# Editing a minibinder against a biotin/lipoyl-binding carrier protein

A methionine sits in a short loop between two strands of our target, a biotin/lipoyl-binding carrier protein from Actinomycetes. It shares the site with other methionines, a stretch of mostly hydrophobic strand and a scattering of acidic side chains. The binder is a helical miniprotein of 88 residues.

Target sequence, possibly one domain of the full protein: MPGRRGSPSQAPPHRHLTGGRTGGAPVAEEVRAEMVANVWKVVAAQGDTVDDGDVLVILESMKMEIPVVVETAGTVTELRVGEGDVVQEGDVIAVID

Starting binder: DEEEEAEFLLKLLKIILKNGDPDKAEIVKPLIKILKSAIAANKANKGKRSKKIERYIRQILRNIYKKLAEIFSEKELDKFWKKVEAEQ

Predicted structure:
Amino acid sequence: MPGRRGSPSQAPPHRHLTGGRTGGAPVAEEVRAEMVANVWKVVAAQGDTVDDGDVLVILESMKMEIPVVVETAGTVTELRVGEGDVVQEGDVIAVID
Amino acid sequence: DEEEEAEFLLKLLKIILKNGDPDKAEIVKPLIKILKSAIAANKANKGKRSKKIERYIRQILRNIYKKLAEIFSEKELDKFWKKVEAEQ
């Protein structure tokens, strides 16, 4: 790819005020599809303990494999999709608590 | 690295959406959504440095560039690219 310069070496963090985990009280995370996609693979199972960055499912859209990851560590209390399902933008894929 | 490339590509796609042909905008909109999802996965991966996640991100970037090259001429892409550079 072209080696264009002028890119910042760091970006300031932007925190969206979505739920975050604190040390005293778990907060459930609803992991939602951000676009229409097919569920290509289901990597996590209901009951699994997952860490930040673990892959839950891999979606397929426009011939691209798109990993959907956990943002907050916890337990997969619900898994609402199976392999071969079609998801719409906003559909809940999993709940992490 | 992939984060820097993804952010530049997102800027390019947004400029194409705002300044491009409405017919092509419908093709670009889902590409923007895919890239945003990839950026979120990449941000969550910062502490883990998973090579699998990095590979998924590179695949997405490559395929988006490929789709843009199928949709737009080199002249059109250069025009949009210059607008991205002007906004930096």

The structures here are computed, and each effect on binding is a prediction drawn from how a modelled interface is rated, with nothing measured.

That methionine is the target's M62. The binder's helix 2 runs from there along the target's M64, I66 and V69 to D54, while helix 3 lies against the target's I58 and the strand from M64 to P67. Each mutant is made from the working design, the best so far, and compared with it.

## P30->Q

What happens when a proline in helix 2 becomes glutamine?

Prediction: The mutant scores far above the starting design. The proline rests only against the target's M62. Glutamine keeps that contact, reaches the target's M35, and hydrogen bonds to S61 and the backbone of V36. Its flexible, amide-tipped side chain can satisfy polar groups among the methionines, which probably explains the gain, though removing proline may also ease the helix. Q30 joins the working design.

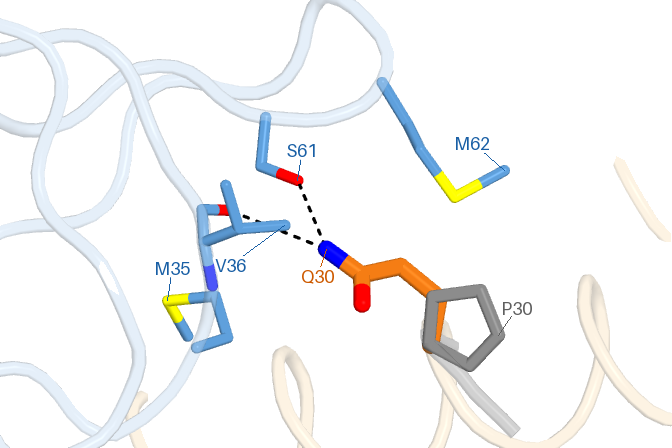
P30->Q beside the target's M35, V36, S61 and M62, with the old side chain in gray, the new one in orange and target residues in blue. These views use one predicted model apiece and draw its polar contacts as dashes; some don't hold up in repeat predictions, and the text doesn't count them.

## I34->F

How does phenylalanine fare one turn along the helix?

Prediction: It is strongly disfavored by the calculation. The binder's I34 nestles among the target's M35, S61, M62, M64 and I66, a largely hydrophobic patch well suited to an aliphatic side chain. With phenylalanine, the complex cannot be modelled with confidence, so there are no reliable new contacts to read. The rigid ring may be the wrong shape. I34 stays.

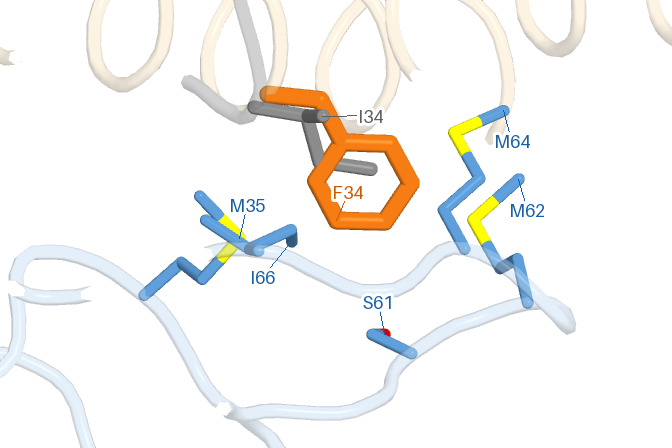
I34->F with the target's M35, S61, M62, M64 and I66.

## I34->W

What about tryptophan in the same place?

Prediction: This scores far below the working design. Isoleucine's snug arrangement among the target's methionines again gives way to an uncertain placement of the binder. Both aromatic results suggest that extra hydrophobic surface cannot make up for a poor fit, and the edit is dropped.

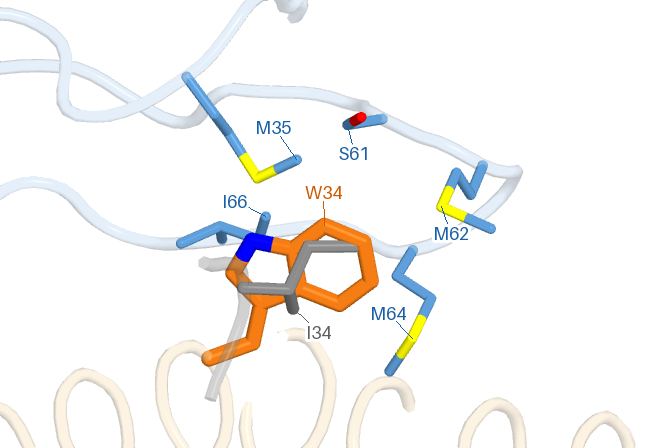
I34->W with the target's M35, S61, M62, M64 and I66.

## I71->M

Does methionine at position 71, in helix 3, make a difference?

Prediction: The score is about the same. Neither the branched isoleucine nor the more flexible methionine makes lasting contact with the target, so the interface has little reason to respond. The binder keeps I71.

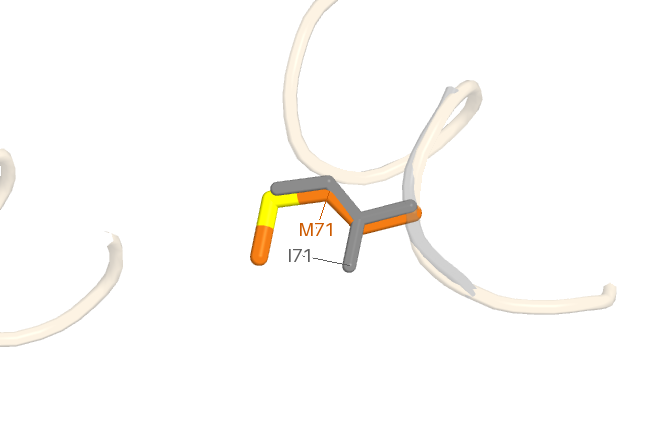
I71->M with the old binder overlaid on the new pose and no target residue near enough to draw.

## K33->H

What does histidine do in place of this helix 2 lysine?

Prediction: The calculation disfavors it. K33 lies against the target's M35 and E89, forming a salt bridge with the latter. Histidine keeps M35 and hydrogen bonds to the backbone of the target's E34, but the salt bridge goes. The binder's Q30 also loses its hydrogen bonds to V36 and S61 and its contact with M62. That disturbance of a neighbor is a plausible cause of the drop. K33 stays.

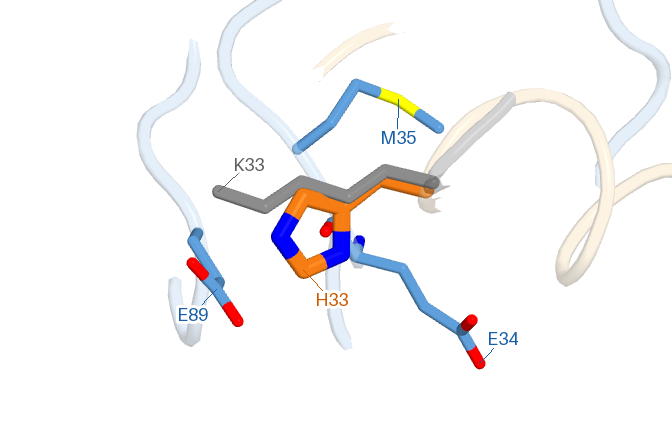
K33->H with the target's E34, M35 and E89.

## I34->L

How does leucine, an isomer of isoleucine, perform at position 34?

Prediction: The mutant falls far below the working design. Where isoleucine fits between the target's methionines, S61 and I66, leucine yields no dependable model of the complex. Size alone cannot explain this. Isoleucine branches closer to the backbone, and the patch appears to need that particular shape, so I34 is retained.

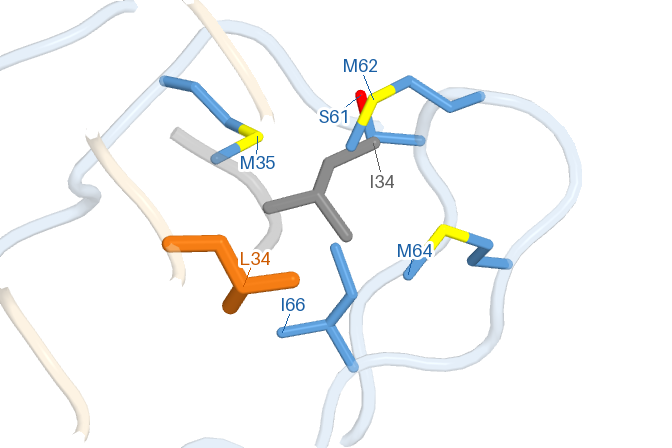
I34->L with the target's M35, S61, M62, M64 and I66.

## S37->T

What comes of adding a methyl group to this helix 2 serine?

Prediction: Threonine is favored by the calculation. Serine only grazes the target's E34, M35, I66 and P67, whereas threonine settles against I66. The extra methyl probably fills a small gap over the hydrophobic strand while leaving the hydroxyl available. The working design now carries P30->Q/S37->T.

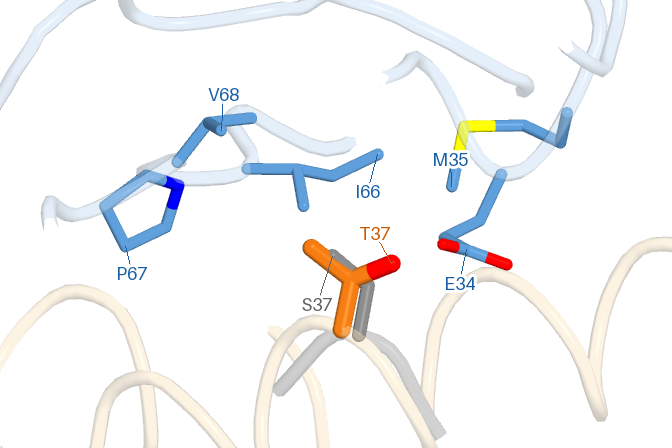
S37->T with the target's E34, M35, I66, P67 and V68.

## I34->F alongside T37

How does phenylalanine at 34 fare with threonine a turn away?

Prediction: It scores far below the updated working design. Isoleucine here contacts the target's S61, M62, M64 and I66, and the ring once more leaves the binder's placement unresolved. The neighboring threonine does not appear to loosen the demands on this position. I34 remains.

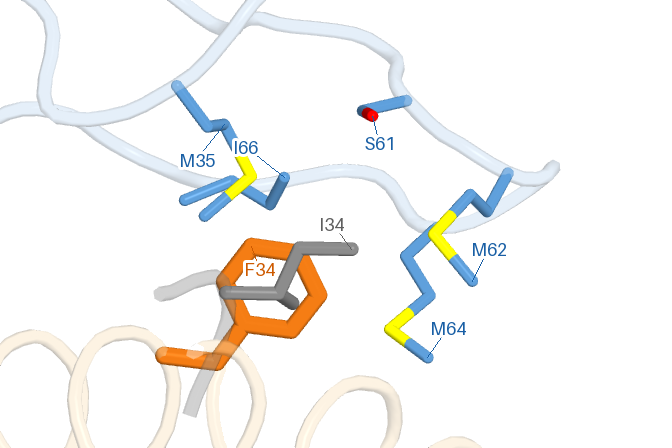
I34->F with the target's M35, S61, M62, M64 and I66.

## N19->Y

What is the effect of a tyrosine in helix 1?

Prediction: The calculation is essentially indifferent. Asparagine has no consistent contact with the target, and the larger aromatic side chain finds none either. Elsewhere, the binder's I60 slips away from the target's M64 at no evident cost. The edit is not kept.

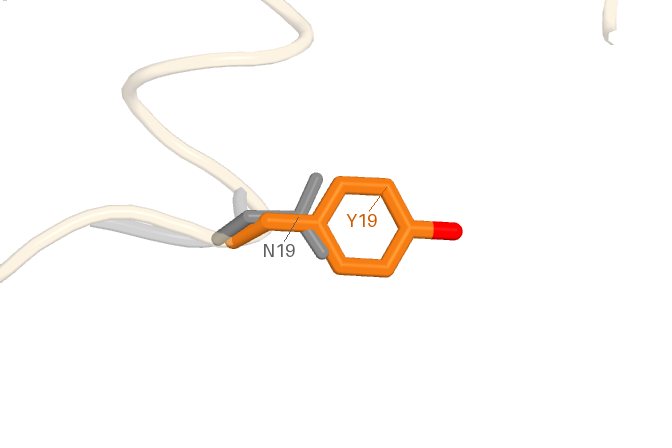
N19->Y, with no target residue close enough to show.

## Q30->Y

And tyrosine at position 30?

Prediction: This mutant is heavily disfavored. Locally it looks much like glutamine, keeping the target's M35 and M62 and the hydrogen bonds to S61 and the V36 backbone, and it adds packing against V36. The binder's I27 also reaches M62. However, the binder's I34 loses its hold on S61 and M62. The bulky ring may pay for its own contacts by displacing that sensitive isoleucine. Q30 stays.

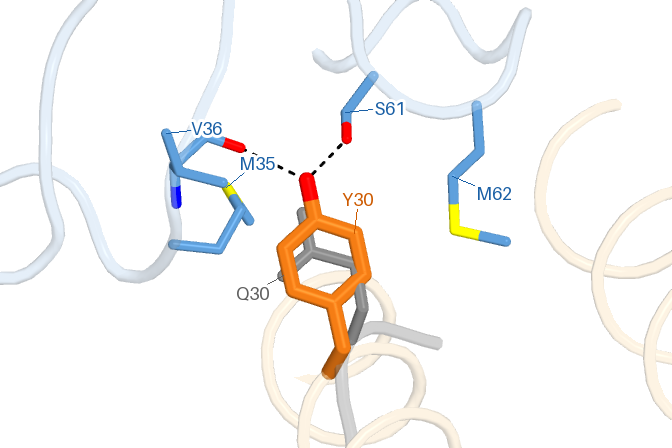
Q30->Y with the target's M35, V36, S61 and M62.

## K48->V

What if the lysine at the far end of helix 2 becomes valine?

Prediction: The score hardly moves. K48 lies against the target's G53 and D54 and forms a salt bridge with D54. Short, uncharged valine only brushes D52 and G53. The ion pair seems to contribute little, perhaps because water competes well for charges at the rim of an interface. With no gain, K48 is retained.

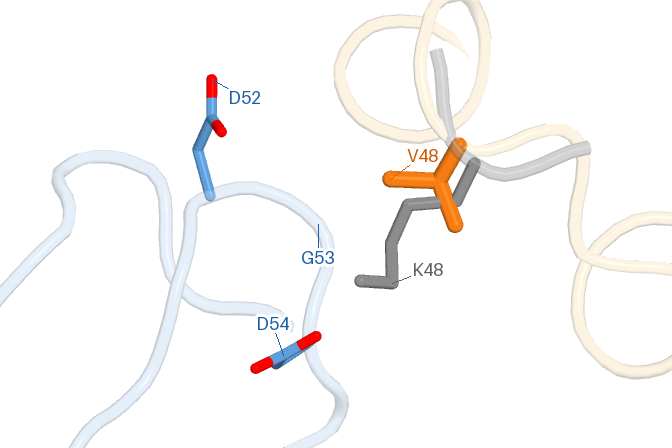
K48->V with the target's D52, G53 and D54.

## K48->Q

How does glutamine compare at that position?

Prediction: It comes out about level with the working design. Glutamine stays against the target's G53 and replaces the salt bridge with hydrogen bonds to D54 and the backbone of D52. Since valine does about as well without them, polar contacts with this acidic loop look optional. The lysine stays.

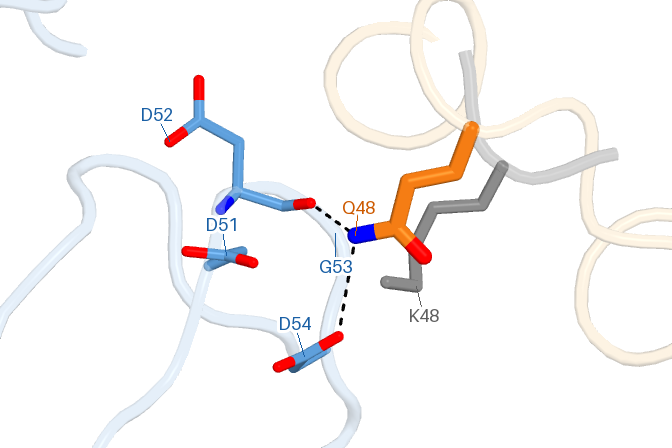
K48->Q with the target's D51, D52, G53 and D54.

## K33->G

What happens when position 33 has no side chain at all?

Prediction: The mutant scores above the working design. Lysine's packing against the target's E34, M35 and E89 dwindles to a light touch on E34 and M35, and the E89 salt bridge disappears. Meanwhile the binder's T37 gains the target's V68, while its I53 and I60 lose V55 and M64, respectively.

The contacts do not fully explain the gain, but the vacated space may let helix 2 seat better. Histidine and glycine both give up the salt bridge, with opposite outcomes, so what matters may be that glycine leaves Q30 undisturbed. The working design becomes P30->Q/K33->G/S37->T.

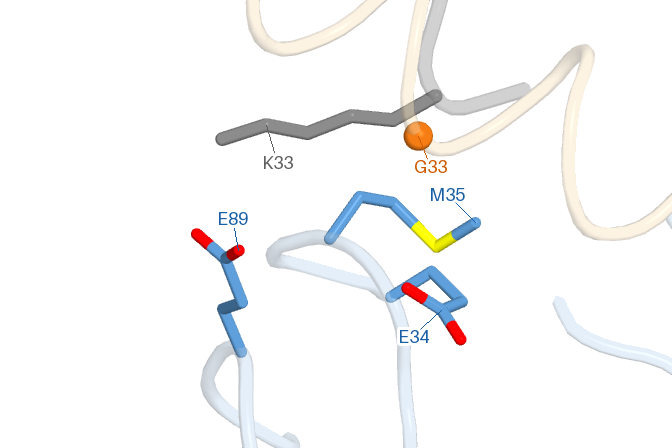
K33->G with the target's E34, M35 and E89.

## L17->W

Does a tryptophan at position 17 of helix 1 change anything?

Prediction: The two designs score about alike. Neither leucine nor tryptophan holds a contact with the target. A salt bridge appears between the binder's K29 and the target's E89, but brings no evident benefit. L17 is kept.

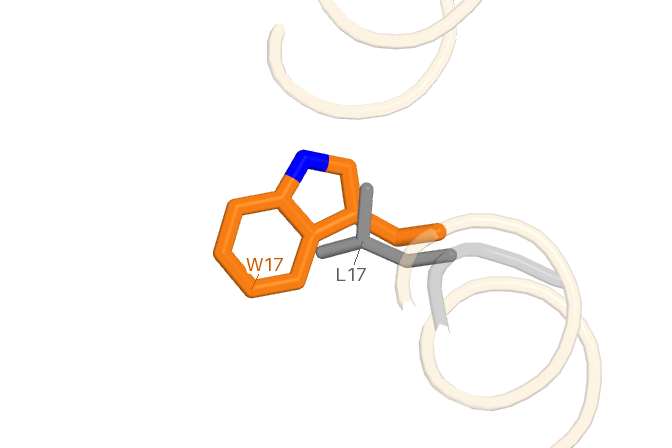
L17->W, with no target residue within drawing range.

## I64->T

How does threonine do in place of this helix 3 isoleucine?

Prediction: It is neither favored nor disfavored to any clear degree. The binder's I64 presses against the target's M64, which the smaller, more polar threonine only skims. This hydrophobic contact appears much less important than those around the binder's I34. The edit is set aside.

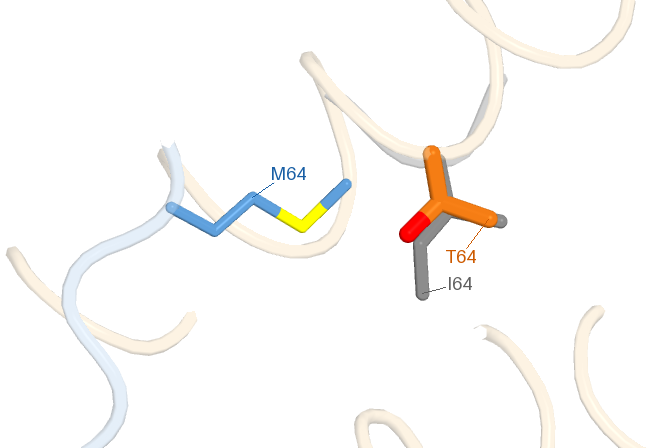
The binder's I64->T beside the target's M64.

## K18->E

What does reversing a charge in helix 1 do?

Prediction: The score is practically unchanged. The target is acidic overall, so a new negative charge might be repelled, but neither lysine nor glutamate engages it from here. The position is probably too distant to matter, and K18 stays.

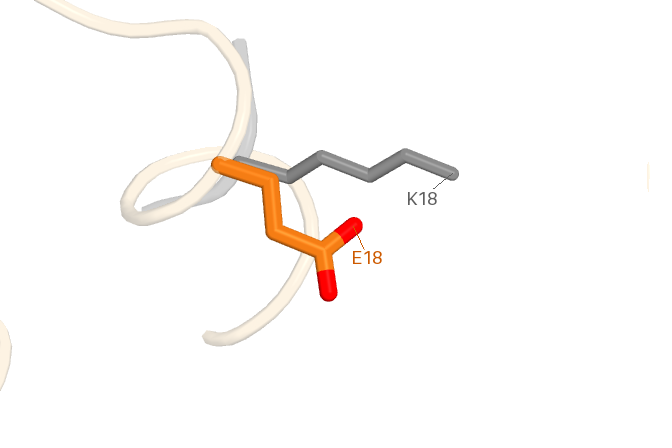
K18->E, with no target residue nearby to show.

## Y56->M

What follows from swapping a helix 3 tyrosine for methionine?

Prediction: Methionine scores on a par with tyrosine. Both cover the target's I58, E65 and P67. This surface seems to accept either a ring or a flexible nonpolar chain, with no apparent need for the hydroxyl. Y56 is retained.

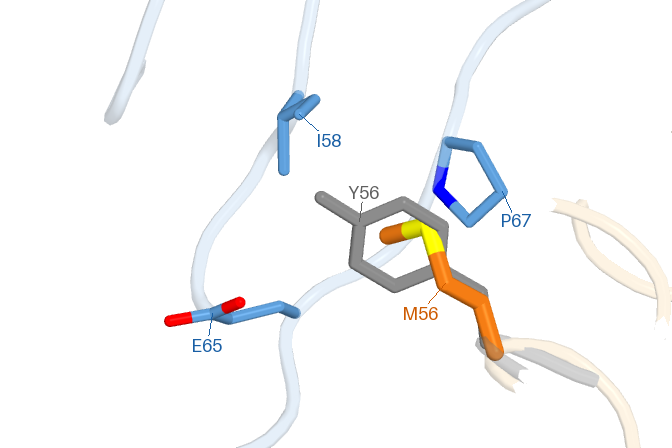
Y56->M with the target's I58, E65 and P67.

## A40->R

How does arginine fare in place of a helix 2 alanine?

Prediction: The calculation rates the two about equally. Alanine makes only glancing contact with the target's V69 and E71. Arginine lies along E71 and forms salt bridges with it and with the target's E34. The charges match well, but the cost of shedding water and restraining a long side chain may cancel the benefit. A40 stays.

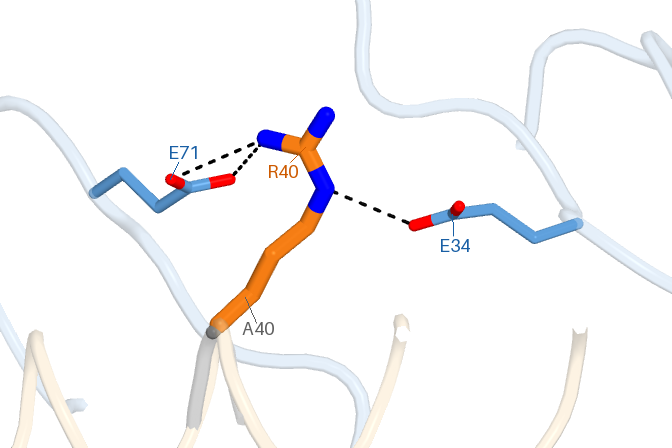
A40->R with the target's E34 and E71.

## The resulting design

The best design overall is P30->Q/K33->G/S37->T. It scores far above the start, and its interface is predicted with confidence.

Final binder: DEEEEAEFLLKLLKIILKNGDPDKAEIVKQLIGILKTAIAANKANKGKRSKKIERYIRQILRNIYKKLAEIFSEKELDKFWKKVEAEQ

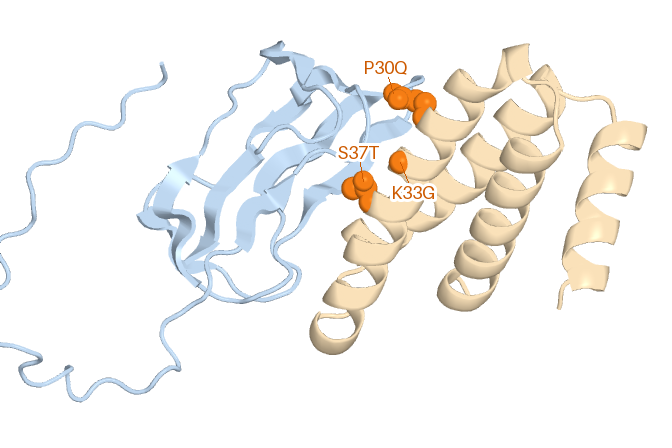
The whole final complex, with the target in pale blue, the binder in pale orange and the side chains that differ from the start as orange spheres.

## What this target wants from a binder

The predictions favor a close fit between helix 2 and the target's methionine patch. At its center, binder position 34 calls for isoleucine against the target's M35, S61, M62, M64 and I66. Position 30 does best with glutamine, slim enough to lie by the methionines while hydrogen bonding to S61 and the V36 backbone. Glycine is preferred at 33, and threonine at 37, where it meets the target's I66 and V68.

Around that core, the binder's L31 and K67 contact the target's M62, A41 meets V69, I53 meets P67, I60 meets I66, and N63 meets M64. These positions are not varied, so their preferences remain open. Others look tolerant: tyrosine or methionine at 56, isoleucine or threonine at 64, and lysine, valine or glutamine at 48.

The predictions argue against leucine or aromatic rings at 34, tyrosine or the original proline at 30, and histidine at 33. They offer little reward for salt bridges to the acidic rim, or for the edits tried away from the interface. They favor side chains that fit the hydrophobic center without dislodging their neighbors.